# A nanobody against a Bacteroidales acyltransferase

The target is an acyltransferase from Bacteroidales.

Target sequence: MIRKYWQYIKCTLLYHFSKDILIGKGTKIKWIKYGIKKRSGNKLIFENCCIFHCNFKINGSNNTIVIDKNANIAYCHFSIVGDNNEIHISGTTGIMTITLRGKGCSVQTGEKTSIESCYMVCMGENNSINIGDDCMFSGNIEIWNSDTHLITDLMGNGINPSQPIVIGNHVWLGKNVKVLKGTTIGDGAIAGMDSVITKNIPLNSIAAGNPAKVVKTGTNWTKGFINI

Starting nanobody, numbered sequentially along the chain: EVQLQESGGGLVQAGGSLRLSCAASGRTFSIYIMGWFRQAPGKEREFVAEIKWKDGSTYYADSVKGRFTISRDNAKNTVYLQMNSLKPEDTAVYYCAALAISRRIRTYWGQGTQVTVSS

In silico complex, binder last:
């Protein structure tokens, strides 16, 4: 793992730290660590964002990690194993780990999404975790599009393929929520604290429990605190 | 952009059947899920049914399970809602929705079609 020189970097021009690492104007970096295979088409792109104590590891070919404009990330760990994968981060996050093992897979987070802490696993072929704009994730969130290990029927046939996850816009995940493979959480939905999401949550609905069930429909939420 | 156009609404007697259609146009290659929502007068819009575009898996609200069937024709970029055993409480404006995924996640809505179930 090669530790890059760090300090407060305020780029007034596009800064090519290496052929595989592009740092756009306005980007602020304090402490990064990276291990990226040279000349294998891998890219690490920082566009007018703030990065504090993050680790980037890429093993394979033609993989890209983008930290998009106005993103603020701290204490994040990004790991890609495989080929033709992409991680694209917007918004503000505290502690986040993304482990991607795949071919043609992607993970994205949207603008103005805030994440206190999250662990994500993305595996498979042409698979994904998509998180929309203006979400609010509390602490200790986990998002797994895969069981990681094979389950078979008694005939030996695999029965648990990885499946994509979609979390729409303006979604609120309470503390300790786990989102499992193949689920879609609709715009404006809420998952209550400690819930395990194994089935879709319709837009503007509240689900809770393990396994989570919809408990109320026709709802919305705002970031403002309740009570005076 | 994705544009959605519903059709097939109308007046029907309780116990009857009706088939809604929703045709998508525009950037339809980005569609991940299509579905139906409904809104009765004075009530909130509620989920009815959805279908994942690629694999055809379906989900239904409990209130319509066994009575409504969602299906798709990918070649025509169209989804259908077959509504059987209709009840007066199914009376609502029915909206088609499409969840599209690109660099951004967007939900697109049709203008709605009225379904009225008389007793």
């Amino acid at each position: 793992m090669i530790r890059k020189y760090w300090q407060y970097i305020k780029c007034t021009l596009l800064y090519h730290f290496s052929k595989d690492i592009l740092i756009g104007k306005g980007t602020k970096i304090k402490w990064i660590k990276y291990g990226i295979k040279k000349r294998s088409g891998n890219k690490l792109i920082f566009e007018n964002c703030c990065i504090f104590h993050c680790n980037f590891k890429i093993n394979g070919s033609n993989n890209t990690i983008v930290i998009d404009k106005n993103a603020n990330i701290a204490y994040c760990h990004f790991s890609i194993v495989g080929d033709n994968n992409e991680i694209h981060i917007s918004g503000t996050t505290g502690i986040m780990t993304i482990t991607l093992r795949g071919k043609g897979c992607s993970v994205q987070t949207g603008e103005k999404t805030s994440i206190e802490s999250c662990y994500m696993v993305c595996m498979g072929e042409n698979n994904s975790i998509n998180i929309g704009d203006d979400c609010m994730f509390s602490g200790n969130i986990e998002i797994w599009n895969s069981d990681t290990h094979l389950i078979t029927d008694l005939m030996g046939n695999g029965i648990n393929p990885s499946q994509p996850i979609v979390i729409g816009n303006h979604v609120w995940l309470g503390k300790n929520v786990k989102v499992l493979k193949g689920t879609t959480i609709g715009d404006g939905a809420i998952a209550g604290m400690d819930s395990v999401i194994t089935k879709n949550i319709p837009l503007n609905s509240i689900a809770a429990g393990n396994p989570a069930k919809v408990v109320k429909t026709g709802t919305n939420w705002t970031k403002g605190f309740i009570n005076i | 952009e994705v544009q959605l156009q519903e059709s097939g609404g109308g007046l029907v007697q309780a116990g009857g059947s009706l088939r809604l259609s929703c045709a998508a146009s525009g950037r339809t290659f980005s569609i991940y899920i299509m579905g139906w929502f409904r809104q009765a007068p004075g009530k909130e819009r509620e989920f009815v049914a959805e279908i994942k575009w690629k694999d055809g898996s379906t989900y239904y609200a409990d209130s319509v399970k066994g009575r409504f069937t969602i299906s798709r024709d990918n070649a025509k970029n169209t989804v259908y809602l077959q509504m059987n055993s209709l009840k007066p409480e199914d009376t609502a404006v029915y909206y088609c929705a499409a969840l599209a995924i690109s660099r951004r996640i967007r939900t697109y809505w049709g203008q709605g079609t009225q379904v009225t179930v008389s007793s």

All structures and outcomes here are computed predictions, and experiments might show something different.

## The CDR3 loop and neighbouring CDR1

The first variant, p.Arg106Val, is predicted to bind much more weakly than the starting design. Arg106, in the binder's CDR3, forms a salt bridge with target Asp133. Valine is short and uncharged, so it cannot replace that pairing, which probably contributes to the loss. The variant has no reliable modelled position on the target, and the starting design remains the current lead.

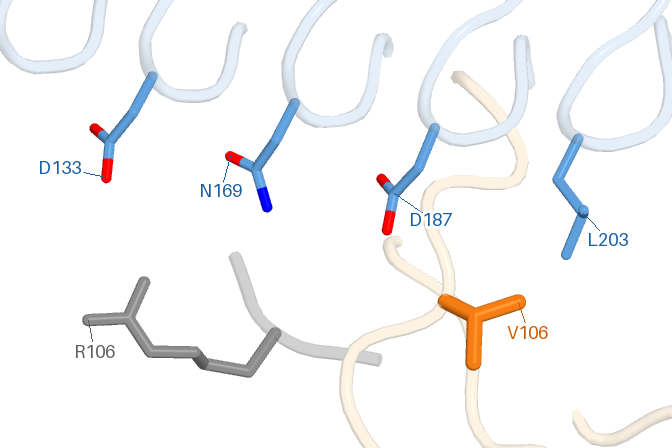
The substitution p.Arg106Val is laid onto the earlier pose, with the old side chain gray, the new one orange, and target Asp133, Asn169, Asp187 and Leu203 blue. In every panel, a dashed line is a polar contact in that particular model; some don't hold up in repeat predictions, and the text doesn't count them.

With p.Ile101Tyr + p.Ile105His, the modelled interface deteriorates sharply. In the current lead, these CDR3 isoleucines cover target Asn130, Ile131, Gly132 and Val166 between them, and the backbone of binder Ile105 hydrogen-bonds to target Asn169. The variant cannot be placed with confidence. Rigid, more polar rings may fit this patch poorly, though either substitution could be responsible.

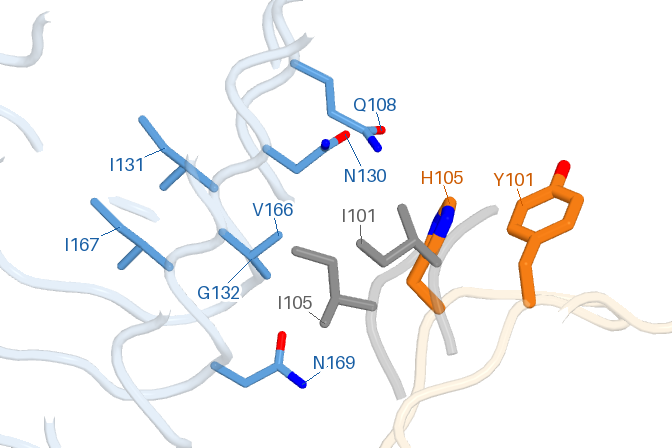
The pair p.Ile101Tyr + p.Ile105His is overlaid on the earlier pose near target Asn130, Gly132, Val166 and Asn169.

Next, p.Tyr32Trp + p.Arg104Asn gives a large predicted loss. Binder Tyr32, in CDR1, rests against target Pro164 and Val166, while binder Arg104 forms salt bridges with target Glu111 and Asp133. No dependable arrangement emerges for the variant. The bulkier ring, the missing positive charge or both could account for this.

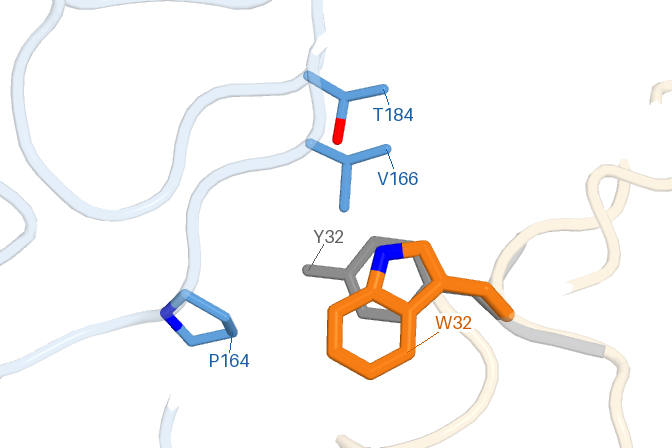
Here p.Tyr32Trp is placed on the earlier pose beside target Pro164, Val166 and Thr184.

## Position 52 in CDR2

For p.Lys52Leu, predicted affinity falls steeply. Binder Lys52 donates a hydrogen bond to the backbone of target Gly182, which a leucine side chain cannot do. Leucine may give up that bond without supplying useful packing in return, but its placement is too uncertain to tell.

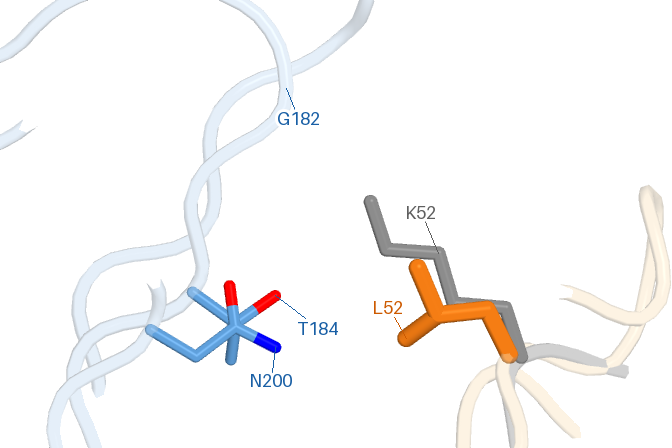
The substitution p.Lys52Leu is superimposed on the earlier pose with target Gly182, Thr184 and Asn200.

## Around target Asn130 and Val166

With p.Ile101Val, the modelled interaction gets stronger. Valine is one carbon smaller than isoleucine but still touches target Asn130 and Val166. Nearby, binder Arg103 gains a salt bridge with target Asp68 and hydrogen bonds to target Ser90 and Gln108, suggesting that the smaller side chain lets CDR3 settle differently. This variant becomes the current lead.

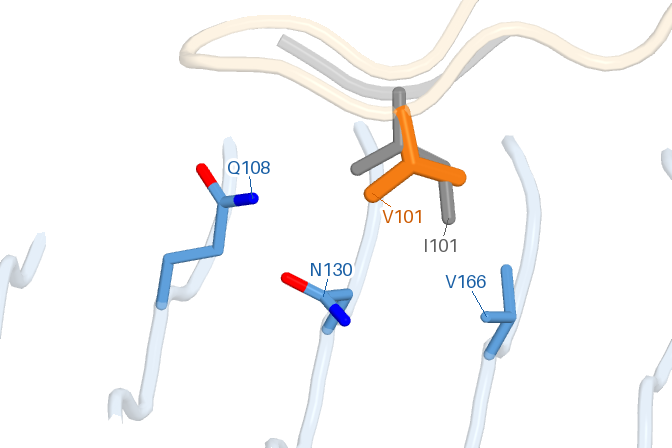
The substitution p.Ile101Val is shown with target Gln108, Asn130 and Val166.

The variant p.Tyr32Trp + p.Arg103His is predicted to bind far more weakly than this new lead. Binder Arg103 reaches target Asp68, His88, Ser90 and Gln108, a network that the shorter, mostly neutral histidine is unlikely to maintain. The variant yields no trustworthy pose. Tryptophan at binder position 32 has now appeared in two weakened variants, but never alone, so its share of the loss is unknown.

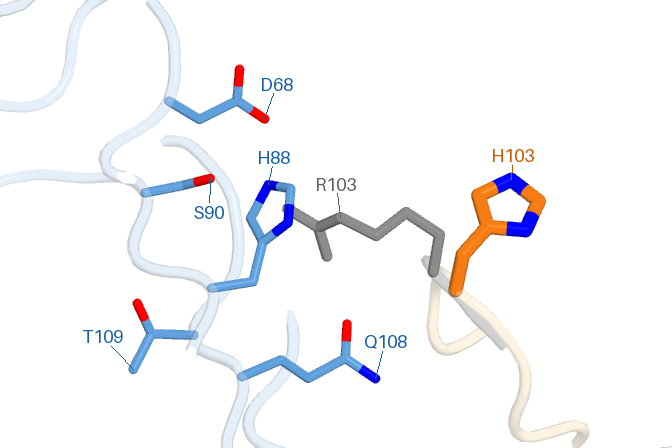
The substitution p.Arg103His appears among target Asp68, His88, Ser90 and Gln108.

Shortening another CDR3 isoleucine, p.Ile105Val, brings a large predicted loss. Valine keeps contact with target Asn130 and Gly132, but loses the packing against target Ile131 and Val166 and the backbone hydrogen bond to target Asn169. Binder Arg103 also loses its bonds to target Ser90 and Gln108. Isoleucine's extra carbon seems to help seat the loop here: the same chemical change can have opposite effects four residues apart.

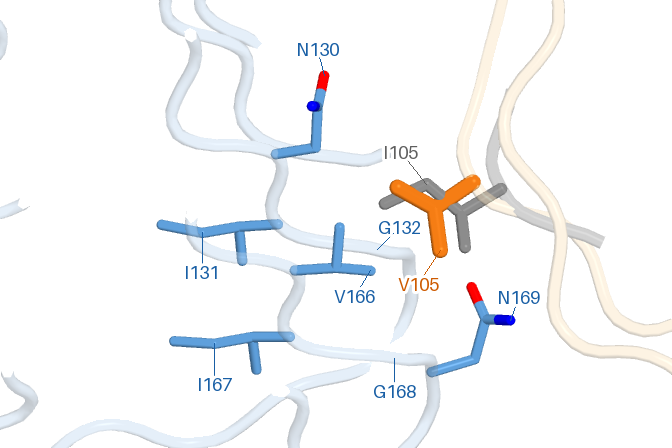
The substitution p.Ile105Val is drawn with target Asn130, Ile131, Gly132, Val166 and Asn169.

## Around target Thr184, Asn200 and Pro202

With p.Ile33His + p.Leu99Arg, the modelled interaction gets much weaker. In the current lead, Ile33 of CDR1 lies against target Thr184, and Leu99 of CDR3 only grazes target Val166 and Thr184. Both substitutions put polar groups where hydrocarbon was, and burying such groups without partners is costly. That explanation is tentative, since the variant has no well-defined binding position.

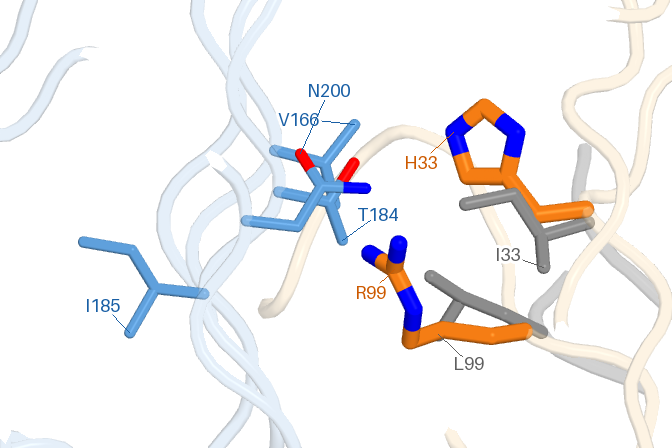
The pair p.Ile33His + p.Leu99Arg is laid onto the earlier pose near target Val166, Thr184, Ile185 and Asn200.

For the CDR2 pair p.Lys52Phe + p.Lys54Ser, predicted affinity rises. Binder position 52 trades its hydrogen bond to target Gly182 for packing against target Thr184, Asn200 and Pro202. Binder Ser54 just brushes target Asn200, whereas the lysine had no steady contact. The broad phenyl ring may supply packing that leucine could not, although the two substitutions are not tested separately.

The nanobody also shifts on the target. Binder Phe47 now meets target Leu203, while binder Glu50 touches target Pro202 and moves its hydrogen bond from target Asn200 to the backbone of Leu203. Binder Tyr32 and Glu44 lose contact with target Pro164 and Gly218, respectively. Both substitutions join p.Ile101Val in the current lead.

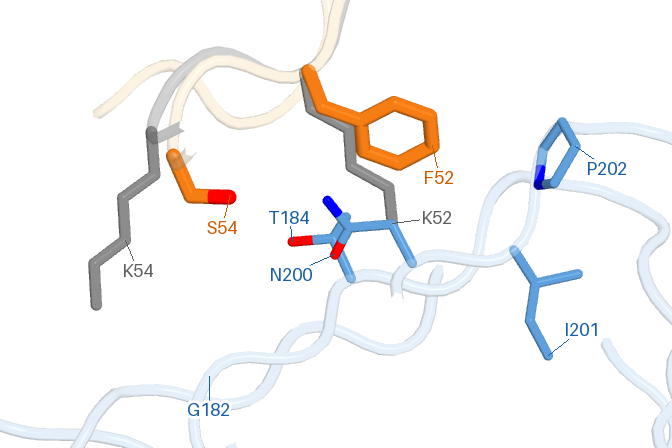
The pair p.Lys52Phe + p.Lys54Ser is shown with the old binder laid onto the new pose, beside target Gly182, Thr184, Asn200 and Pro202.

Also in CDR2, p.Glu50Tyr makes the modelled interface deteriorate markedly. Tyrosine still lies against target Pro202 and Leu203, but the hydrogen bond to the Leu203 backbone disappears. A carboxylate is a good acceptor for a backbone NH, and ring packing apparently does not make up for it.

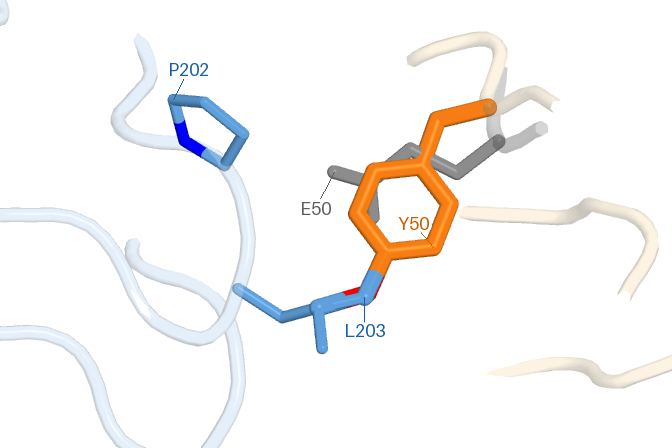
The substitution p.Glu50Tyr is seen against target Pro202 and Leu203.

The combination p.Phe52Tyr + p.Thr107Ser is predicted to bind much more weakly. It adds a hydroxyl to the ring facing target Thr184, Asn200 and Pro202, and removes a methyl from the CDR3 threonine that hydrogen-bonds to target Asn169 and Asp187. The hydroxyl may be hard to accommodate, or serine may hold those bonds less steadily. No reliable pose is available to distinguish these possibilities.

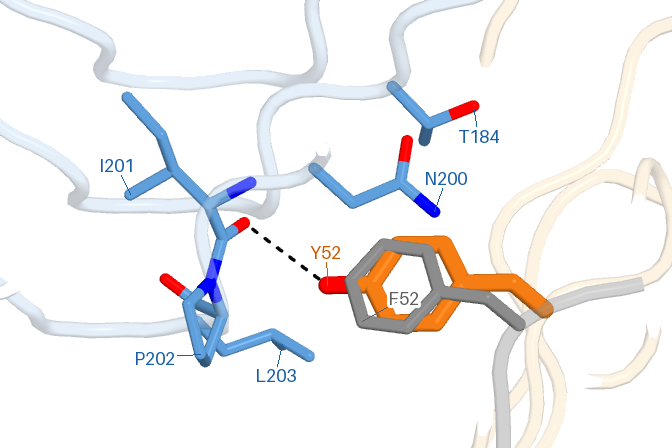
The substitution p.Phe52Tyr is shown near target Thr184, Asn200 and Pro202.

With p.Ile33Pro + p.Asp55Gly comes another large predicted loss. Proline still touches target Thr184, but glycine gives up the hydrogen bond from CDR2 Asp55 to target Asn200. Farther away, binder Phe47 leaves target Leu203, and the backbone of binder Arg103 loses its bond to target Gln108. Proline restricts a backbone and glycine loosens it, so either might spread changes across the interface.

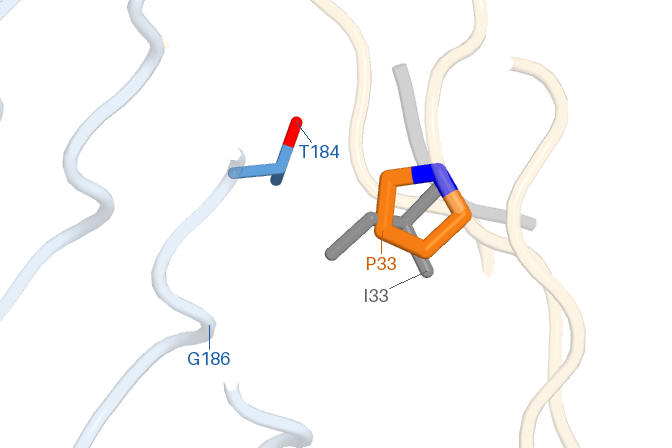
The substitution p.Ile33Pro appears beside target Thr184 and Gly186.

## CDR2 together with CDR3

For p.Ser54Gly + p.Val101Ile, predicted affinity falls sharply. Glycine loses serine's faint contact with target Asn200, while isoleucine touches target Asn130 just as valine does. These contacts do not explain so large a loss. Its direction agrees with the earlier preference for valine at binder position 101, but added CDR2 flexibility may also contribute.

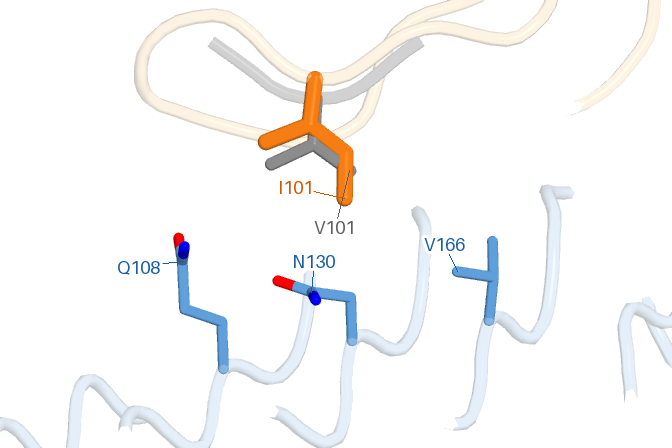
The substitution p.Val101Ile is drawn with target Gln108, Asn130 and Val166.

With p.Phe52Trp + p.Leu99Ser, the modelled interaction gets far weaker. Tryptophan may be too large for the space that binder Phe52 occupies by target Thr184, Asn200 and Pro202. Serine may be too small to replace binder Leu99, which in the current lead rests on target Gly168. The variant's position is unresolved, and neither effect is isolated.

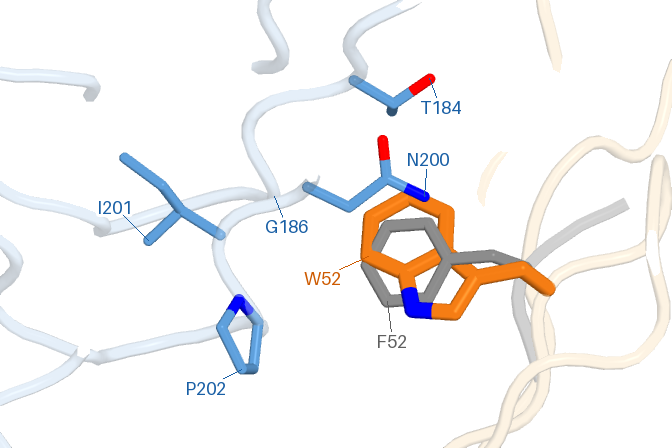
The substitution p.Phe52Trp is shown among target Thr184, Gly186, Asn200 and Pro202.

## CDR2 positions 55 and 59

On its own, p.Asp55Ser produces a large predicted loss. Binder Asp55 hydrogen-bonds to target Asn200, whereas serine scarcely reaches it. Polarity alone appears insufficient, and aspartate's length or charge probably matters.

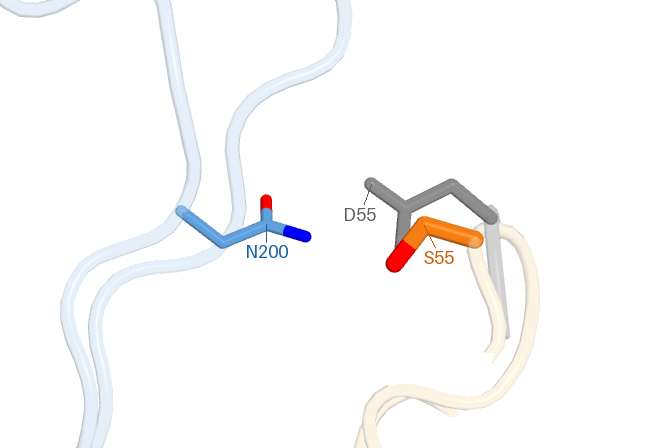
The substitution p.Asp55Ser is shown next to target Asn200.

The variant p.Tyr59Phe leaves predicted affinity essentially unchanged. Both rings lie against target Pro202, which suggests that the hydroxyl contributes little. The current lead keeps its tyrosine.

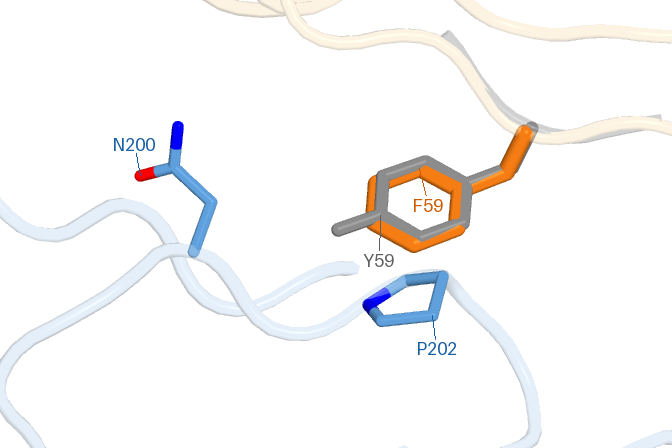
The substitution p.Tyr59Phe appears with target Asn200 and Pro202.

## The whole interface

The best design carries p.Lys52Phe + p.Lys54Ser + p.Ile101Val. Its interface is modelled with confidence, and it is predicted to bind much more tightly than the starting nanobody.

Final sequence: EVQLQESGGGLVQAGGSLRLSCAASGRTFSIYIMGWFRQAPGKEREFVAEIFWSDGSTYYADSVKGRFTISRDNAKNTVYLQMNSLKPEDTAVYYCAALAVSRRIRTYWGQGTQVTVSS

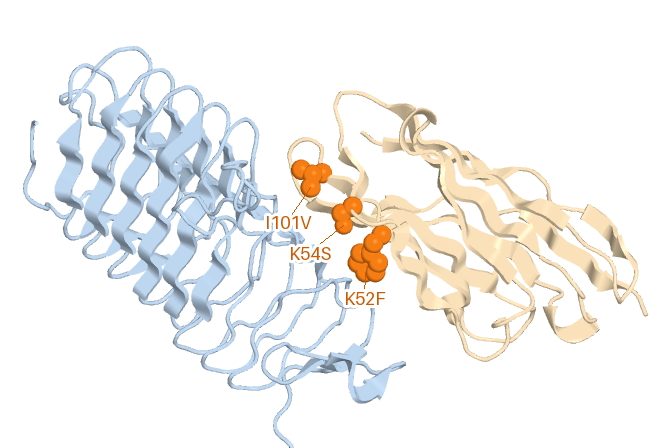
The final complex is shown with the target pale blue, the binder pale orange, and the side chains that differ from the start as orange spheres.

The predictions favor closely sized hydrophobic side chains on two target patches. Around target Asn130 and Val166, they prefer valine at binder position 101 and isoleucine at 105, with binder Tyr32 alongside. Around target Thr184, Asn200 and Pro202, they favor binder Phe52, introduced together with Ser54, and accept either tyrosine or phenylalanine at 59. Binder Ile33 and Leu99 add packing, and framework Phe37 and Phe47 cover target Leu203.

Among polar contacts, the predictions favor carboxylates at binder positions 50 and 55, bonded to the target's Leu203 backbone and Asn200, respectively. In the final pose, binder Arg104 engages target Asp68 and Ser90, the backbone of binder Arg103 bonds to target Gln108, and binder Thr107 bonds to target Asn169 and Asp187. Binder Arg106 also seems worth keeping, although that evidence comes from the starting pose.

The individual substitutions that the predictions argue against are tyrosine at binder position 50, leucine at 52, serine at 55, and valine at 105 or 106. Larger rings at 32, 52 or 101, proline or glycine at the loop sites tried, and replacement of Arg103 or Arg104 also look unfavorable, with less certainty because each was tested only in a pair.